Designing a nanobody against an HPF/RaiA family protein

The target is an HPF/RaiA family ribosome-associated protein.

Target sequence: MKLKLTVKNKIINASEKMSLLKLIKSQLAKHALNIRKVEIQINDLSNERHGTLQQCKINILLPGLPSINVNTKGRSMLQAIKRALKSLQHILVNKYQSSQPSS

Starting nanobody, numbered sequentially along the chain: QVQLVESGGGSVQAGGSLRLSCVASGDTSIIAAMGWFRQAPGKEREGVAALNLFNDNTYYADSVKGRFTVSLDNAKNTVYLQMNSLKPEDTALYYCAAAQYWRSGLLAPENYNYWGQGTQVTVSA

This is the structural model for those sequences.
Amino acid sequence: MKLKLTVKNKIINASEKMSLLKLIKSQLAKHALNIRKVEIQINDLSNERHGTLQQCKINILLPGLPSINVNTKGRSMLQAIKRALKSLQHILVNKYQSSQPSS
Amino acid sequence: QVQLVESGGGSVQAGGSLRLSCVASGDTSIIAAMGWFRQAPGKEREGVAALNLFNDNTYYADSVKGRFTVSLDNAKNTVYLQMNSLKPEDTALYYCAAAQYWRSGLLAPENYNYWGQGTQVTVSA
């Protein structure tokens, strides 16, 4: 599982970048064998009209399957990322959950 | 659930311009692609322009290249279609569409899960 993080319209230091990558990697670890690549974009959409706004886009490349894309917003980078990971984990669980017999 | 609402349709003379808007609401976090489609009376619905929402790559039907531009306002979840140098052949009901997953052919209607009700564009000679 390869990770690529891009940050747009904002500067983050190397320590912040590594912390975000560690968080994302840890939250997707149980699906790592099924994931070829994770592409993450963080975009600062803040302006004077709506104030602070951060966007997180995550694209998951799955061998032989359609890619999964999530796009979330939050008041901070961390909030947007956590929302994206929650949405993504829901999709991955529903797509790859083992058979769970009613009995 | 994703809801799409188009606006900006109308009547214009050939050579004129119109700008269509499509506002997405609901669970927009799952949208991977958005596109504009059109259907003239008695014809099949066809792809006009589309966006990959992750990398912002744009795609256009050959019949509209150089005349139409698709764009996105991320903060407003709004996709626009700027239509310049309009021709009578552009007369159609224009639909906004969104896809949760995309494979190939972002101009192919069968890839799209969510559809607006459409906005009429009429171009007179």

All structures and outcomes here come from computational prediction, and none has been confirmed by experiment.

1. What does S29E, in the binder's CDR1 loop, do? It ranks about the same as the start, which remains the working design. Serine and glutamate both make a backbone-to-backbone hydrogen bond with target N71. That bond needs no side-chain atoms, which may be why a longer, charged residue is tolerated.

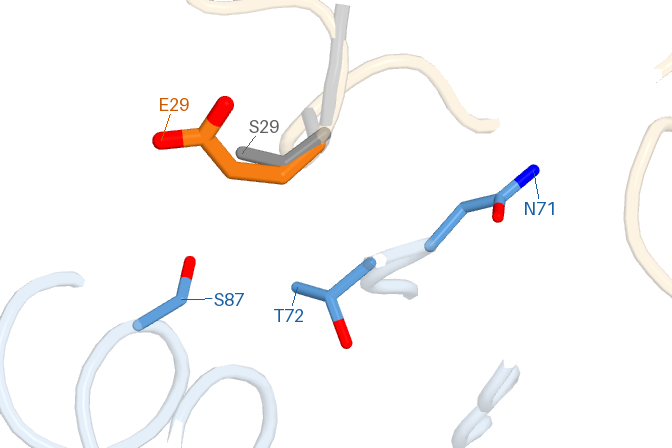
S29E near target N71, T72 and S87, with the old side chain gray, the new one orange and target residues blue. These views use one predicted model apiece and draw its polar contacts as dashes; the discussion ignores those that don't recur across predictions.

2. How does F54I, in CDR2, fare? It ranks worse and is dropped. Binder F54 lies against target strand residues E39, Q41, K57, I58 and N59, with a backbone hydrogen bond to Q41. With isoleucine, the binder cannot be placed reliably. A flat ring probably covers this surface better than a short, branched chain.

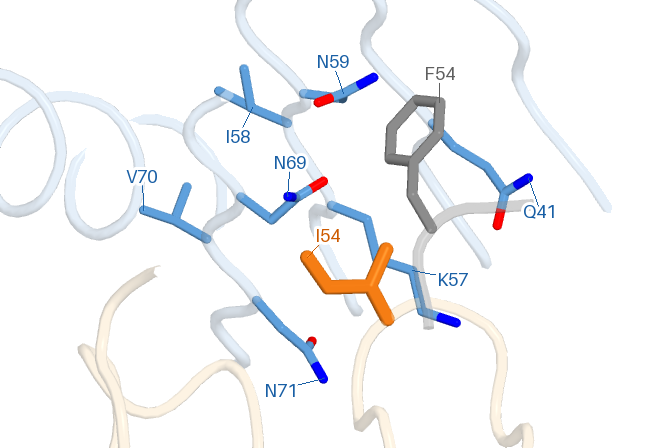
F54I with target Q41, K57, I58, N59, N69, V70 and N71.

3. Does shortening a CDR1 side chain with I31V matter? The ranking hardly moves, so I31 stays. The isoleucine only grazes target N69, and valine makes no consistent contact, so there seems to be little to lose.

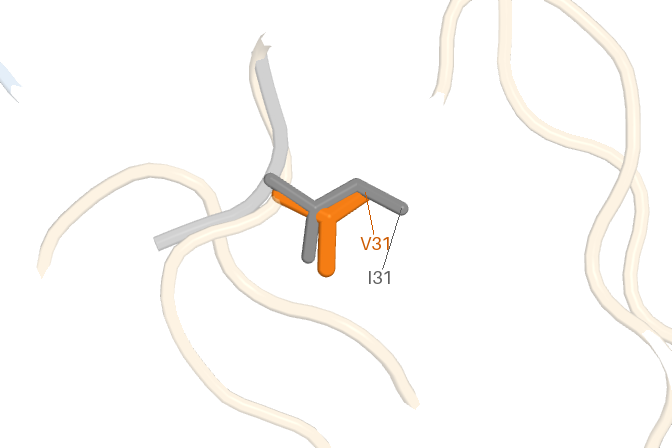
I31V, with no target residue close enough to be drawn.

4. What happens with S29D+F54Y, spanning CDR1 and CDR2? The calculation disfavors the pair, and neither is kept. The binding geometry becomes uncertain, leaving in doubt both the bond from binder position 29 to target N71 and the ring's packing around target Q41. This step cannot separate the effect of the new carboxylate from that of the new hydroxyl.

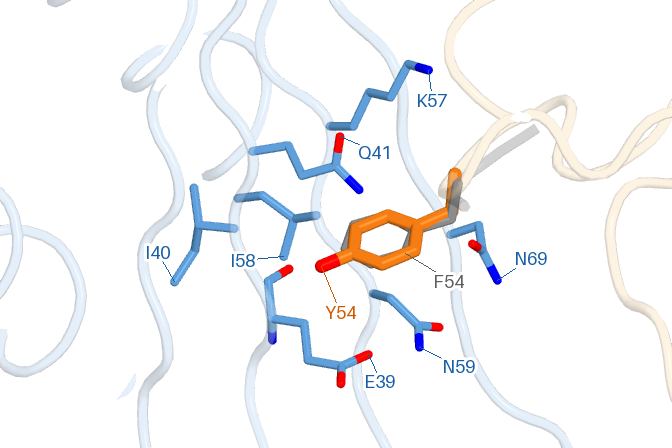
F54Y with target E39, I40, Q41, K57, I58, N59 and N69.

5. What comes of A32K, in CDR1? It is expected to hurt greatly and is set aside. The methyl group of binder A32 rests against target N69, whereas the lysine variant has no dependable placement. A long, charged side chain may simply lack room here.

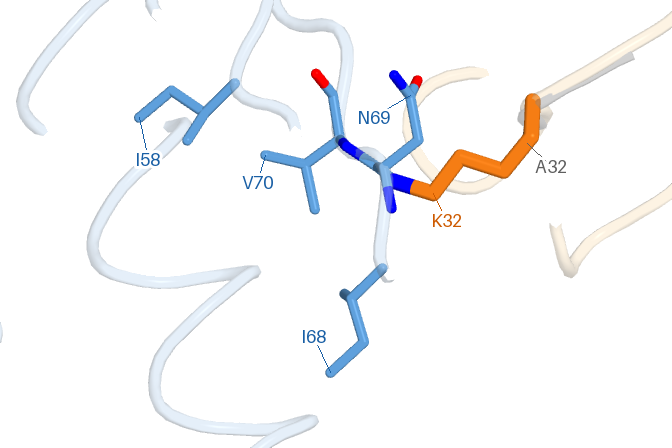
A32K laid onto the earlier design's pose, near target I58, I68, N69 and V70.

6. How does I31H+F54Y compare with the working design? It ranks worse, so both substitutions are discarded. Binder I31 only brushes target N69, while F54 is broadly engaged with the strands, and the variant's contacts cannot be established. Both positions become more polar, and either could be responsible.

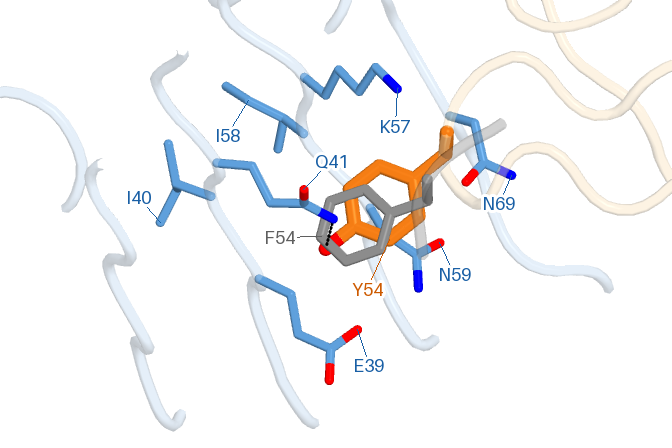
F54Y among target E39, I40, Q41, K57, I58, N59 and N69.

7. What is the effect of L53R, in CDR2? It is disfavored and is not kept. Binder L53 has a backbone hydrogen bond to target K57, but the arginine variant gives no trustworthy arrangement. Its extra length, or a positive charge near that lysine, could be the difficulty.

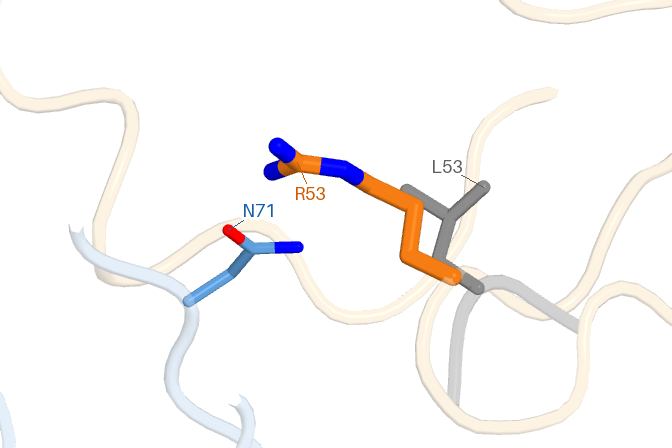
L53R beside target N71.

8. What is the effect of L53I, at the same position? It ranks better and enters the working design. The backbone hydrogen bond to target K57 survives, and the isoleucine also rests against target N71. The two side chains are isomers, so the gain probably comes from shape: branching closer to the backbone may bring a methyl group up to N71.

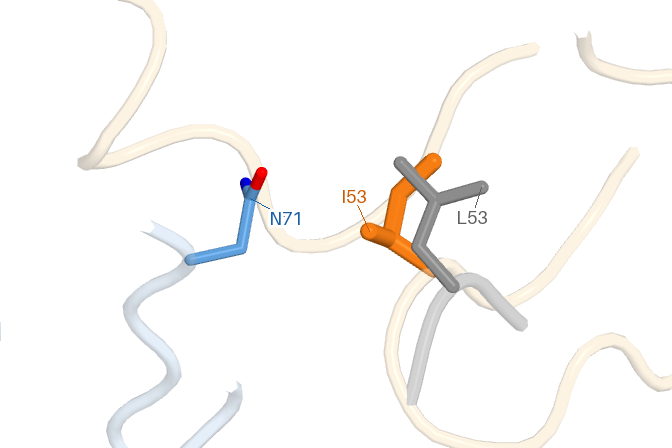
L53I beside target N71.

9. How does W102S, in CDR3, fare? It ranks about level with the working design, and W102 stays. Tryptophan makes only glancing contact with target P66, and serine does the same with P66 and S67. Elsewhere, a hydrogen bond that the working design has between binder S29 and target S87 is lost. The large ring appears to contribute little.

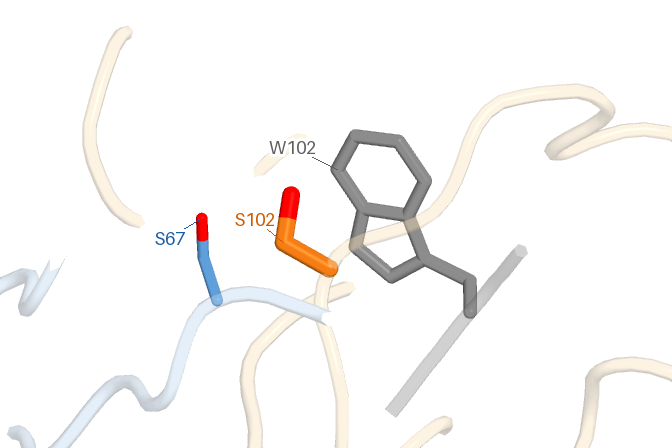
W102S near target S67, with the old binder laid onto the new pose.

10. What follows from S29G, in CDR1? The design ranks far worse, so serine is retained. Binder S29 pairs its backbone with target N71 and also hydrogen bonds to target S87, while the glycine variant cannot be positioned with confidence. Since glutamate is tolerated in step 1, glycine's flexibility may matter more than the missing hydroxyl, by loosening the backbone pairing.

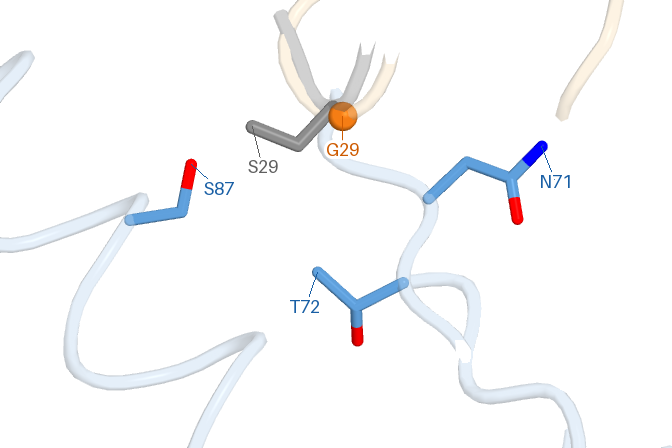
S29G with target N71, T72 and S87.

11. What does F54D do to the design? The calculation strongly disfavors it, and F54 stays. The ring that spreads across the target strands gives way to a short acid, and no reliable complex emerges. Lost packing is a likely cause, perhaps compounded by a negative charge near target E39.

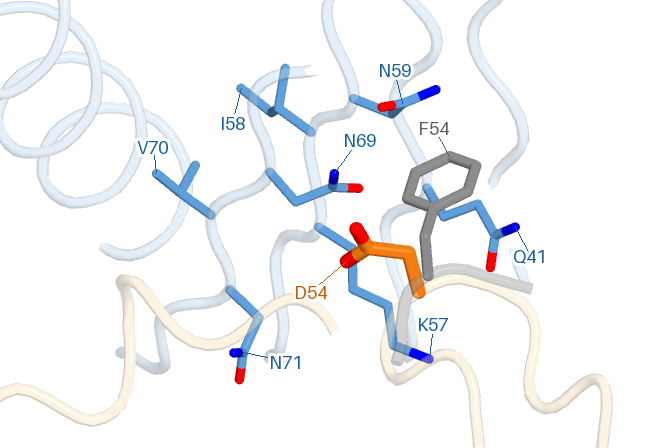
F54D laid onto the earlier design's pose, with target residues including Q41, K57, I58 and N59.

12. Does Q100S, in CDR3, make a difference? It ranks far worse and is dropped. Binder Q100 only just reaches I91 on a target helix, and the shorter serine has no lasting contact. So small a change in contacts does not explain so large an effect.

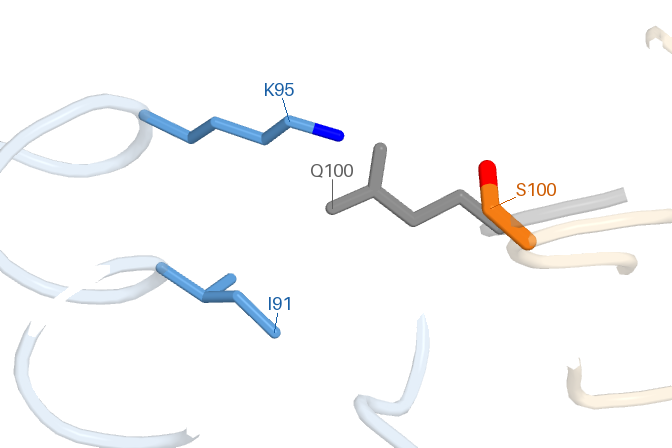
Q100S near target I91 and K95.

13. How does the CDR2 pair F54K+D56E fare? It is expected to hurt greatly, and the working design stands. Beforehand, binder F54 lies against target K57 and its neighbors, and binder D56 forms a salt bridge with the same lysine. Afterward, the binder's placement is unresolved. Trading the ring for a positive charge beside K57 is a plausible cause, though this step does not isolate it.

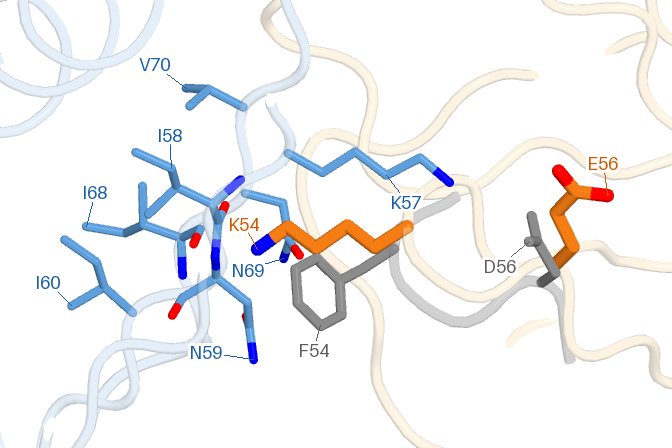
F54K+D56E laid onto the earlier design's pose, with target residues including K57, I58, N59 and N69.

14. What about D56E+G105R, in CDR2 and CDR3? The calculation favors this pair, and both join L53I in the working design. Binder E56 keeps the salt bridge to target K57, while position 105 has no consistent target contact as either glycine or arginine. Binder framework residue N74 gains packing against target L45 and a hydrogen bond to K57. The longer acid may allow a better fit around that lysine, but neither substitution is tested alone, so the credit belongs to the pair.

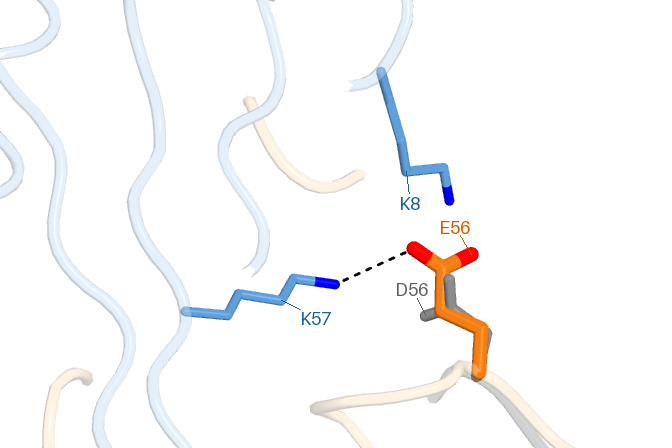
D56E with target K8 and K57.

15. What does F54Y do by itself? It ranks far worse and is rejected. Phenylalanine's broad contact with the target strands is replaced by an uncertain binding geometry, although only a hydroxyl is added. The tip of the ring may have neither room nor a hydrogen-bonding partner for it. This makes F54Y a plausible contributor in steps 4 and 6, without clearing the substitutions that accompany it there.

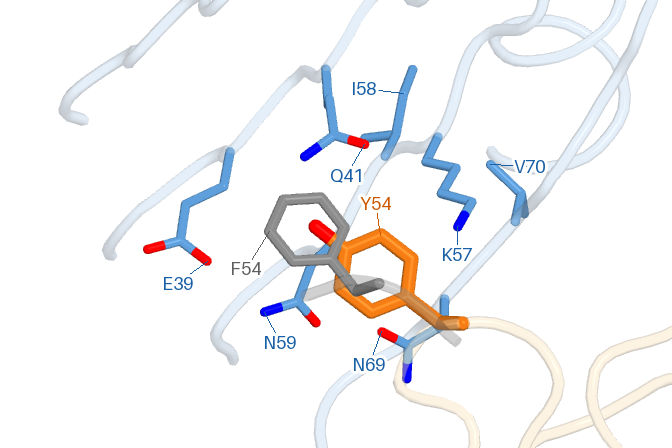
F54Y with target E39, Q41, K57, I58, N59, N69 and V70.

16. How does the polar substitution I31T, in CDR1, compare? It is expected to make little difference and is not adopted. Threonine, like isoleucine, only skims target N69. Together with the valine result, this suggests that the interface asks little of this side chain, at least among these branched residues.

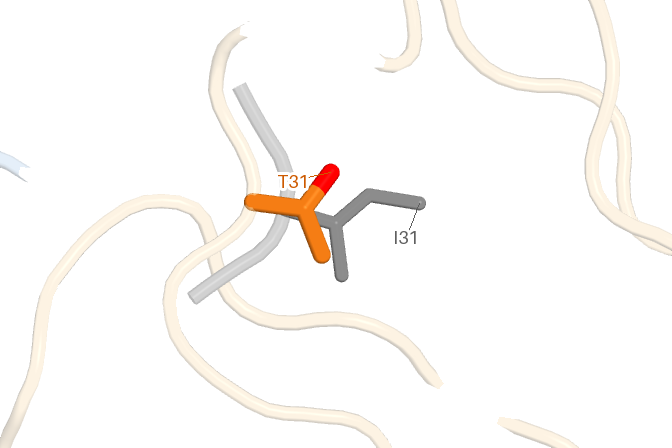
I31T, with no target residue near enough to be shown.

17. What does W102S do in the present working design? It ranks better and is carried forward. Here binder W102 has no stable target contact, whereas S102 makes a backbone-to-backbone hydrogen bond with target S67. Binder F54 also gains contact with target I40, and binder R103 with target P66. Removing the bulky ring may let CDR3 settle closer. The same substitution is neutral in step 9, so its benefit appears to depend on the D56E+G105R background.

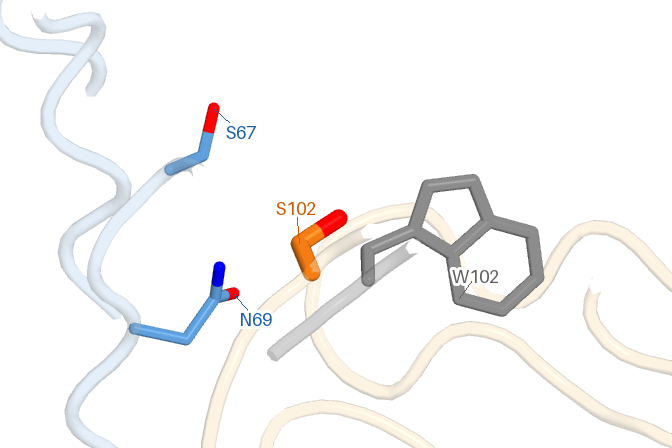
W102S near target S67 and N69.

18. What comes of A32V, in CDR1? It is strongly disfavored, and alanine stays. Valine still lies against target N69, but binder F54 loses target I40, and binder Y101 and R103 both lose target P66. The added bulk may wedge the two proteins apart, a reading that also fits A32K.

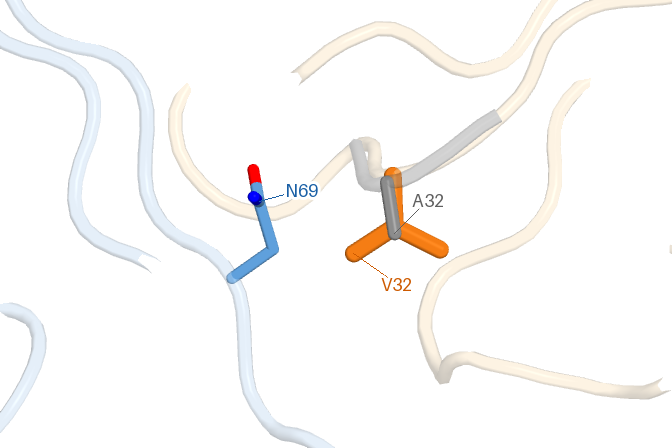
A32V beside target N69.

The best design overall is the one from step 17, carrying L53I+D56E+W102S+G105R. It ranks far better than the start, and its interface is predicted with moderate confidence.

Final sequence: QVQLVESGGGSVQAGGSLRLSCVASGDTSIIAAMGWFRQAPGKEREGVAALNIFNENTYYADSVKGRFTVSLDNAKNTVYLQMNSLKPEDTALYYCAAAQYSRSRLLAPENYNYWGQGTQVTVSA

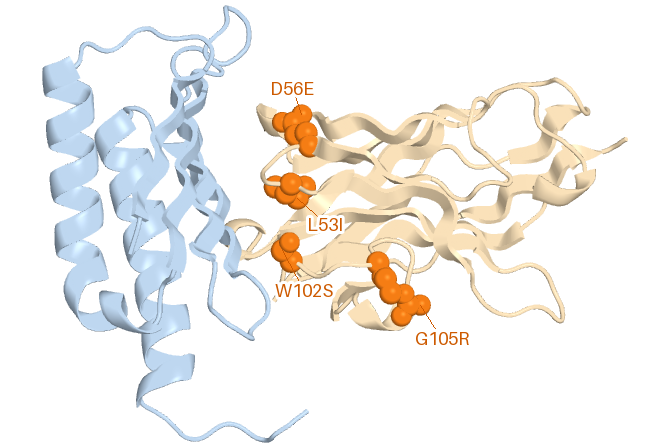
The whole final complex, with the target pale blue, the binder pale orange and side chains that differ from the start as orange spheres.

The predictions favor a binder that fits closely against the target's strands, with CDR2 supplying much of the contact. Binder position 54 is best as phenylalanine, covering target E39, I40, Q41, K57, I58 and N59. Next to it, isoleucine at 53 reaches target N71, and an acid at 56 pairs with target K57. Glutamate there is favored in combination with binder R105, whose separate role is unknown.

In the binder's CDR1, the calculation supports a small alanine at 32 against target N69, and a residue at 29 that preserves backbone pairing with target N71, as serine and glutamate do. Position 31 tolerates valine or threonine. In CDR3, serine at 102 is favored once the other substitutions are present, bonding to the backbone of target S67 while binder Y101 and R103 rest on target P66. Binder framework residues N74 and N77 add hydrogen bonds around target Q55, K57 and K73, although no step varies them.

The binder substitutions that the predictions advise against are isoleucine, aspartate or even tyrosine at 54, extra bulk at 32, arginine at 53, glycine at 29, and serine at 100, despite that position's faint contact with the target.